The target is the mannitol-specific phosphotransferase enzyme IIA component from bacteria.

Target sequence: MKLTNETVLLNQSVATKEEAIRLAGELLVKAGFVSPEYVDAMLEREKLVSTYMGNFLAIPHGTDEAKKHILNSGISLVQVPAGVEFGNGDKPAKVIIGIAGKGDDHLEVLSTVAIAFSEIEVAEQIINASNVDEINAVLEGVEL

Starting nanobody, numbered sequentially rather than by an antibody scheme: EVQLVESGGGLVQAGGSLRLSCVASGITLSNHAMAWYRQPPGNERDWVATIFRGYTVYADSVKGRFTVSRDNAKNTLYLQMNSLEPEDTATYYCWDFNKDIWGQGTLVTVSS

Folding the sequences together gives this model.
């Protein structure tokens, strides 16, 4: 799905990964993609093993059981230029992408994001983006 | 049932090499995002590397020394570790992002 001004928070500062995950989840709730219970599931999912994927990216999403709380597939994005710790011993997260995927919808989103963030220069384009259109242009440019 | 089993750990001298394996059953690894993590003694788990299809990302502490790869015919994920240092001593785990499962871990000890 495409990001909108309602699903993106630019230039945020957060103290903890839990704060970042809640922001990403609340965007999904406001957009009508998930019920509020999904946000708690995103936090529970992170406790099992971090959703940090390297190159400043975290992809919080709910547990498999929480898919019942997904109303429609969608994503959110929280941009944190100063970073927030997600992964021990490596770079902080600077882009937090909340994911709600019904059925197998999350597979395409995960593919796009993993490919985009496999290149640090591409990751930096998203980290430094000034608006939603710039972020969408980077993600739309990814070859699957 | 989905299962991941790590192997290949052991004792090695600094500067040496090891190859870890993670054998999967109940899933096809080729279309899953997979990662290696490690837990040094008395510490929290650290991210090591992620692989999705042909795309890889490495922690700065291992870049240039470790290589993650996949053998689709054997449904196996590998971690080739070269130029090992005592700081690499840890239990190494493979993790499937799509299924949210860990293997049991394999211990690597690097002696000085």

All structures and binding outcomes here are computed predictions; none comes from an experiment.

Swapping in Y55M and A59S is predicted to leave the nanobody a weaker binder than the reference, the best design so far. In CDR2, the Tyr55 ring rests on the target's Ile115 and Ser118, whereas methionine reaches only Ser118. Ala59 lies against the target's Asp90, which serine merely grazes. Either loss could be responsible.

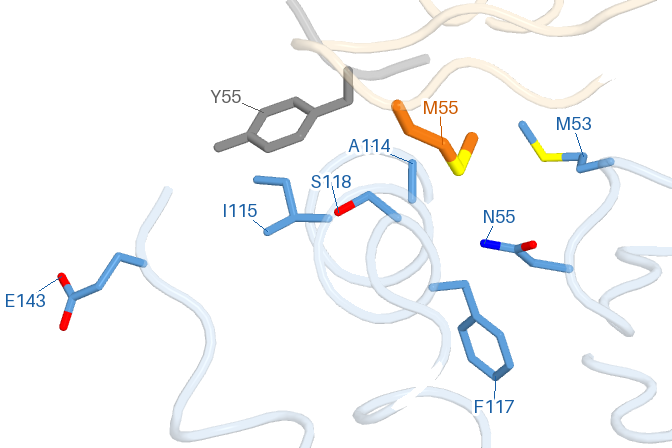
Y55M near the target's Ile115 and Ser118, with the old side chain in gray, the new one in orange and target residues in blue. Each close-up shows one of several predicted models, with close polar atoms joined by dashes; the text goes by what most predictions agree on, which may be fewer bonds.

Set against the reference, A33R with F52W is at a large disadvantage in predicted binding. Ala33 in CDR1 originally brushes the target's Met53, and Phe52 in CDR2 sits on its Ser111 and Ala114. The mutant cannot be placed reliably on the target, so its contacts are unknown. A long, charged arginine and a larger ring may overcrowd this mostly nonpolar patch.

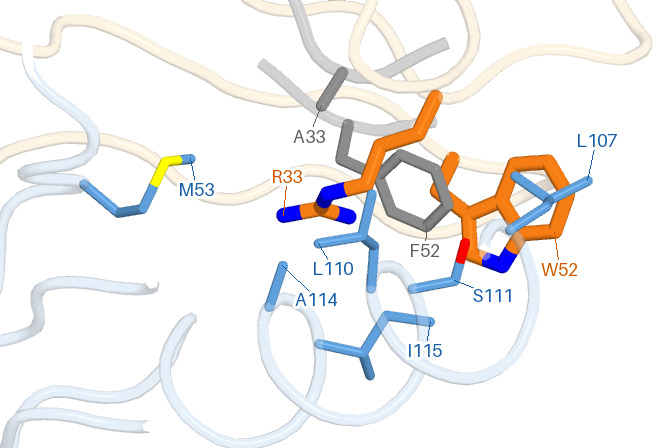
A33R and F52W with the target's Met53, Ser111 and Ala114.

The mutant carrying N98M and K99Y is predicted to be affinity-enhancing. In CDR3, Asn98 only skims the target's His106, Leu107 and Leu110, while methionine settles against both leucines. Neither lysine nor tyrosine at position 99 makes a lasting contact. The better hydrophobic match at 98 is the likelier explanation, although the swaps are not separated. Both pass into the reference.

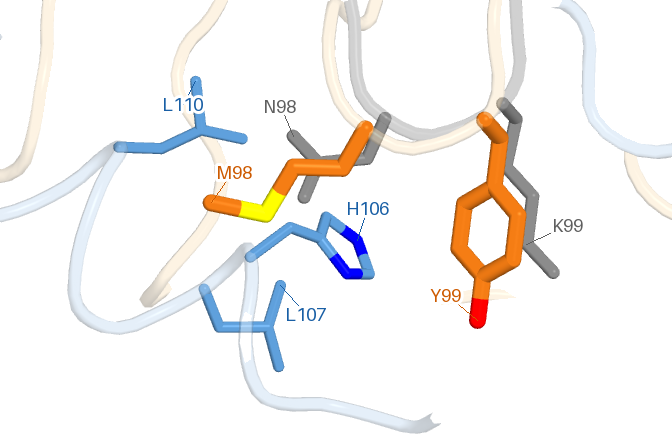
N98M and K99Y with the target's His106, Leu107 and Leu110.

When A33L is put into the binder, predicted affinity rises. Where alanine hardly reaches the target's Met53, leucine engages Met53, Leu110 and Ala114. This single swap appears to fill a hydrophobic gap without bringing a charge into it, as arginine would. Leu33 is carried forward.

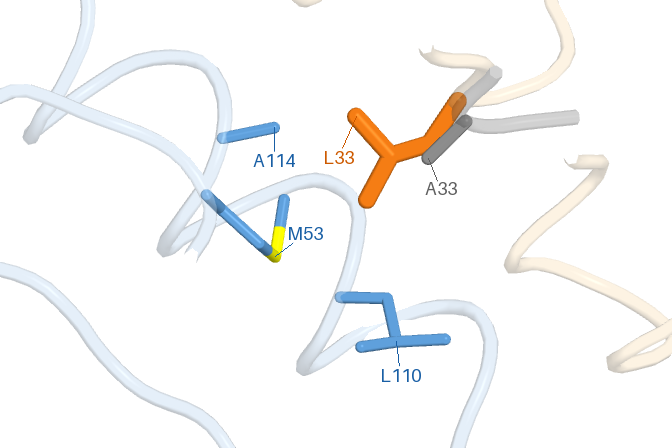
A33L with the target's Met53, Leu110 and Ala114.

Following R53F and D100W, the target is expected to be bound far less well than by the reference. Arg53 in CDR2 has only glancing contact with the target's Ile115, Glu143 and Leu144. Asp100 in CDR3, however, forms a salt bridge with the target's Arg45 and a hydrogen bond with its His61. No dependable binding geometry emerges for the mutant. Tryptophan cannot supply the negative charge, which makes D100W the stronger suspect.

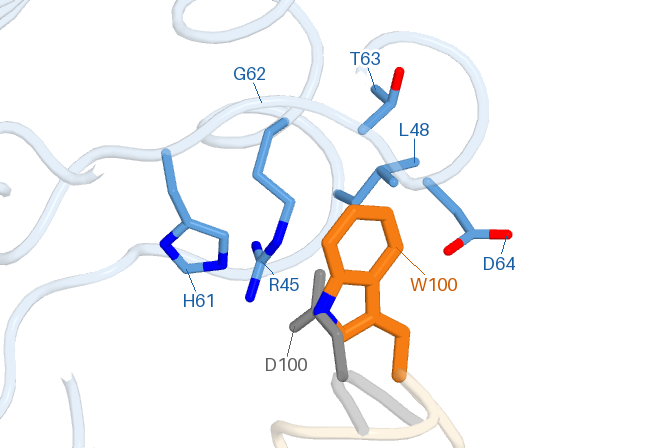
D100W with the target's Arg45 and His61.

In the F52W and F97Y mutant, the binder's modelled hold on the target is weaker. Trp52 covers the same target residues as phenylalanine: Ser111, Ala114 and Ile115. In CDR3, Phe97 touches the target's Met53 and Ile59, but tyrosine keeps only Met53, and the binder's Asp100 stops packing against the target's His61. The added hydroxyl may suit this nonpolar site poorly, though the bulkier Trp52 could also contribute.

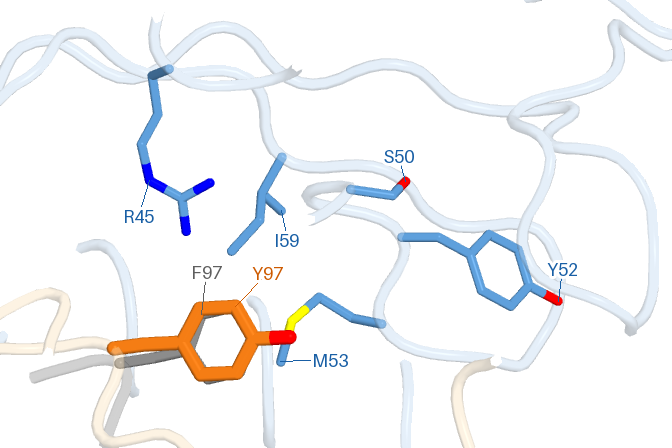
F97Y with the target's Met53 and Ile59.

Introducing D100G is predicted to make the nanobody a much weaker binder. Glycine has no side chain to sustain the salt bridge to the target's Arg45 or the hydrogen bond to its His61, and may also loosen the loop. A new contact between the binder's Trp102 and the target's Val49 does not compensate. Made alone, this swap singles out Asp100 as a likely anchor.

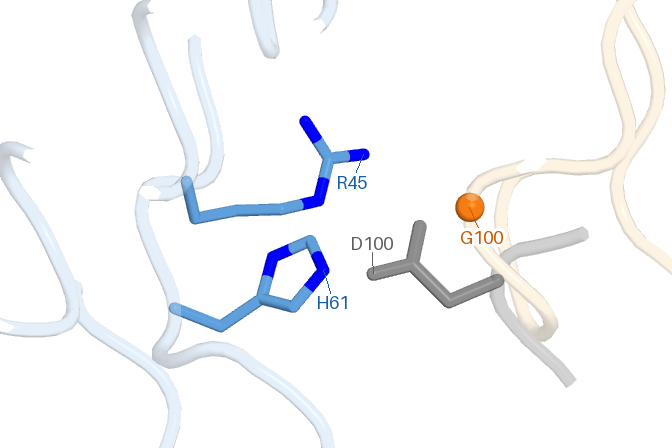
D100G with the target's Arg45 and His61.

Between the T50L and F97L mutant and the reference, predicted binding favors the reference. Thr50 in CDR2 hydrogen-bonds to the backbone of the target's Met53, whereas leucine can only lean against that residue. Leu97 keeps the target's Ile59 but gives up Met53, as does the binder's Leu33. New contacts from the binder's Arg45, Trp95 and Trp102 evidently fall short of offsetting these losses.

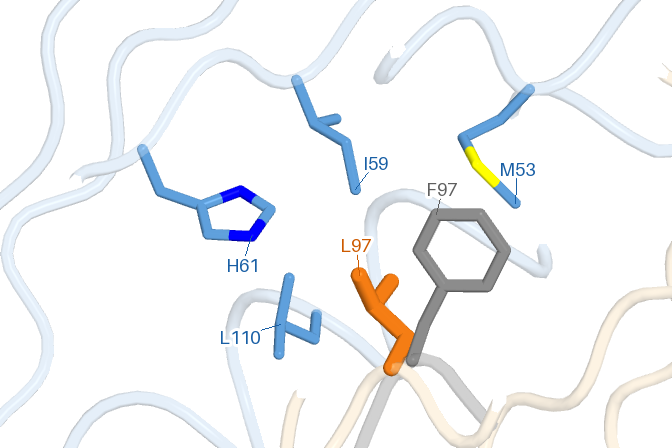
F97L with the target's Met53 and Ile59.

The Y55T mutant is predicted to be strongly affinity-reducing. Like methionine before it, threonine retains the target's Ser118 but loses Ile115. Farther away, the binder's Asp46 and Asp100 lose their packing on the target's Gly89 and His61, respectively. A short, branched side chain probably cannot span the distance to Ile115 that the ring covers.

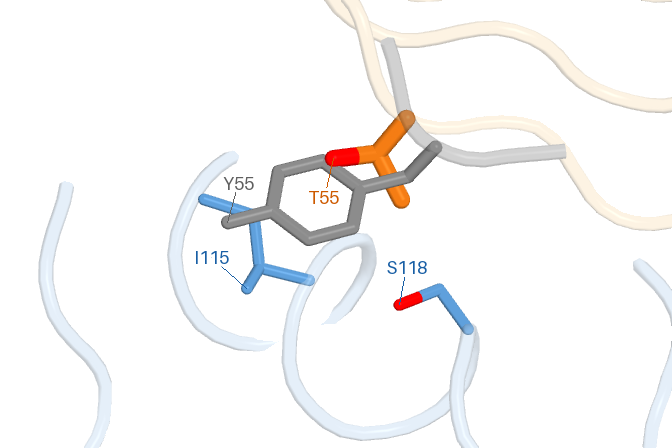
Y55T with the target's Ile115 and Ser118.

With M98L in the binder, predicted affinity holds about steady. Met98 lies on the target's Leu107 and Leu110 and makes a backbone hydrogen bond to its His106, while leucine only brushes Leu107. The neighboring Phe97 picks up the target's His61 and Leu110, so a rearrangement of the loop may make up the difference. The reference keeps methionine.

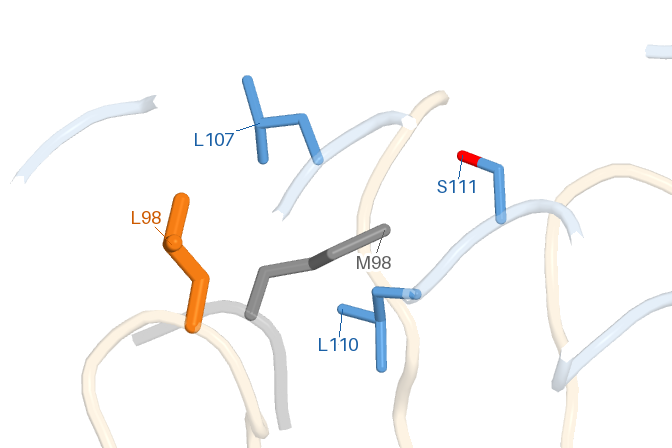
M98L with the target's Leu107, Leu110 and Ser111.

After Y55R and T56L, the target should be bound about as well as by the reference, according to the prediction. Arginine preserves tyrosine's contacts with the target's Ile115 and Ser118, plausibly through its long aliphatic stem. Thr56 scarcely meets Ser118, and leucine finds no stable partner. An aromatic ring at 55 thus seems dispensable in this setting, and neither swap is kept.

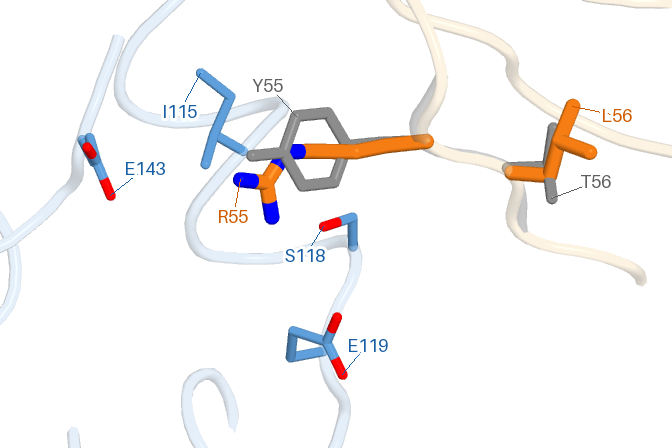
Y55R and T56L with the target's Ile115, Ser118 and Glu119.

The computed hold on the target is far weaker in the V57L and M98R mutant. Val57 in CDR2 fits against the target's Gly54, Asn55 and Ser118, and leucine loses Asn55. Arg98 gains a salt bridge to the target's Asp104 and keeps Leu107, but gives up Leu110 and the hydrogen bond to His106. The binder's Trp47 also loses its backbone hydrogen bond with the target's Asn88. Either swap may disturb how the binder sits, and the new salt bridge does not rescue it.

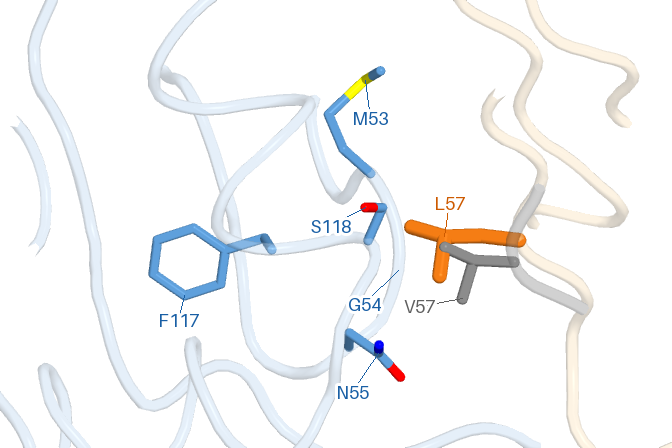
V57L with the target's Gly54, Asn55 and Ser118.

Swapping in F52A and Y55H yields a stronger predicted binder. Phe52 spans the target's Ser111, Ala114 and Ile115, whereas alanine touches only Ala114. His55 keeps the target's Ile115 and lets go of Ser118. These reduced contacts do not explain the gain; perhaps smaller side chains let CDR2 sit more comfortably against the helix. Both swaps join the reference, with neither credited alone.

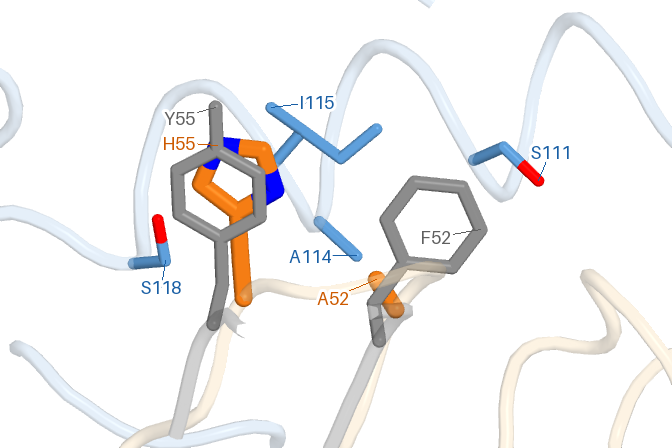
F52A and Y55H with the target's Ser111, Ala114, Ile115 and Ser118.

For H55R with T56K, the comparison of predicted binding goes heavily to the reference. Arg55 still touches the target's Ile115, Lys56 forms no persistent contact in place of threonine's faint one with Ser118, and the binder's Asp46 loses the target's Gly89. Such small changes hardly account for the drop. Arg55 is tolerated earlier alongside Phe52 and Leu56, so the cause may be the adjacent positive charges or the new Ala52 background.

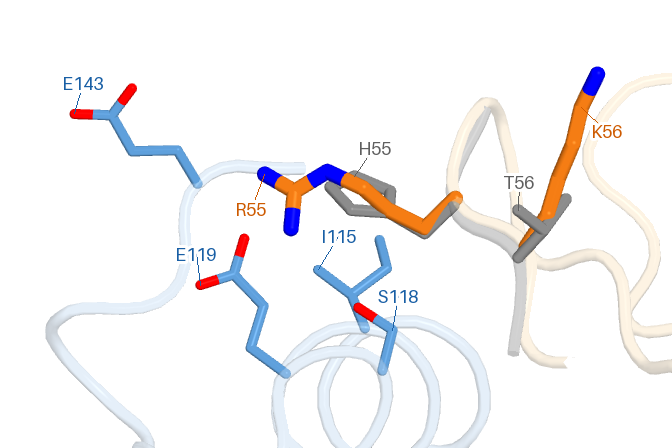
H55R and T56K with the target's Ile115, Ser118 and Glu119.

The R53Q and F97L mutant is classed as affinity-neutral in the prediction. In the current reference, Arg53 rests on the target's Ile115 and Leu144, and glutamine keeps only Ile115. Phe97 now lies against the target's His61, while leucine contacts Met53 and Ile59 instead. The tolerance of Leu97 hints that T50L caused the earlier decline, although the backgrounds differ. The reference stands.

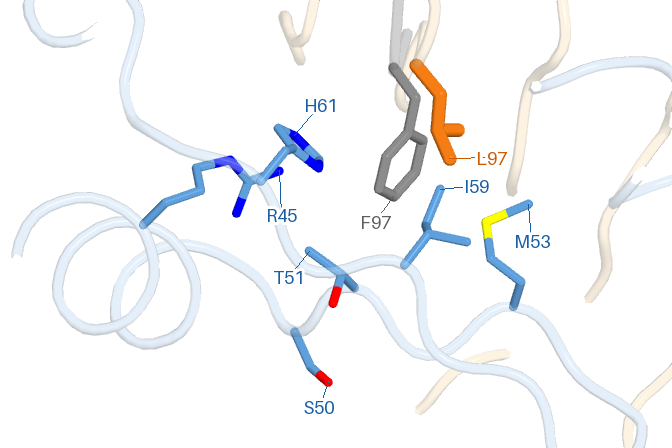
F97L with the target's Met53, Ile59 and His61.

When T50R and R53S enter the binder, predicted affinity falls. Arg50 keeps threonine's hydrogen bond to the backbone of the target's Met53 and adds others to the backbone of Ala114 and Phe117. Ser53 retains the target's Ile115 but not Leu144. Meanwhile, the framework residues Tyr37 and Trp47 lose hydrogen bonds to the backbone of the target's Tyr52 and Asn88, respectively. The long arginine may gain its bonds by displacing the framework, though R53S could share the blame.

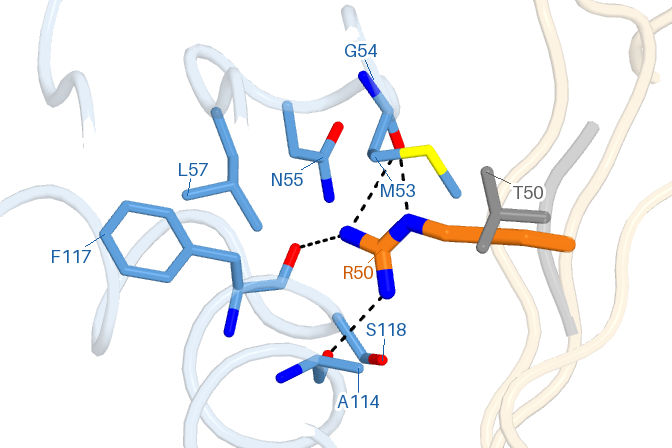
T50R with the target's Met53, Ala114 and Phe117.

The best design overall carries A33L, F52A, Y55H, N98M and K99Y. It is predicted to bind far better than the starting nanobody, with a confidently modelled interface.

Final sequence: EVQLVESGGGLVQAGGSLRLSCVASGITLSNHLMAWYRQPPGNERDWVATIARGHTVYADSVKGRFTVSRDNAKNTLYLQMNSLEPEDTATYYCWDFMYDIWGQGTLVTVSS

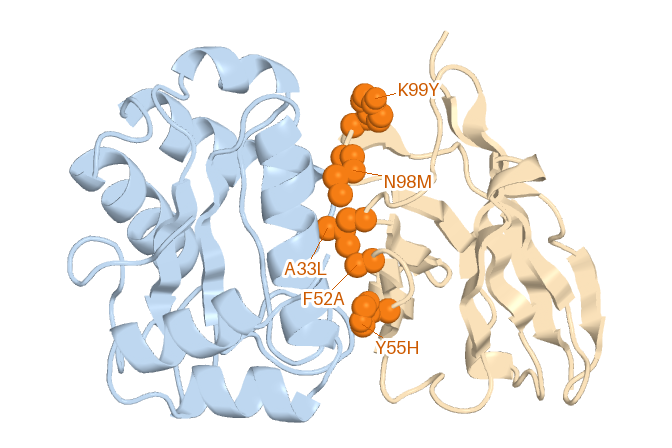
The final complex, with the target in pale blue, the binder in pale orange and the side chains that differ from the start as orange spheres.

For this target, the predictions favor a binder that combines polar anchors with moderately sized hydrophobic side chains. The clearest evidence supports aspartate at 100, facing the target's Arg45 and His61, and leucine at 33, against its Met53 and Ala114. Position 98 accepts methionine or leucine near the target's Leu107, and 97 accepts phenylalanine or, in one pairing, leucine. In CDR2, the preferred set is a compact hydrogen-bonding threonine at 50, valine at 57, and alanine at 52 together with histidine at 55, which reaches the target's Ile115. The framework residues Tyr37, Asp46, Trp47 and Asp60, never varied here, contact the target's loops around Tyr52 and Asp90.

The predictions disfavor removing the carboxylate at 100 or shortening 55 until it misses Ile115. On the less certain evidence of paired swaps, they also argue against tryptophan at 52, tyrosine at 97, leucine at 50 or 57, arginine at 33, 50 or 98, and adjacent positive charges at 55 and 56. An extra salt bridge or hydrogen bond brings no predicted benefit in the mutants that also lose the framework's bonds to the target backbone.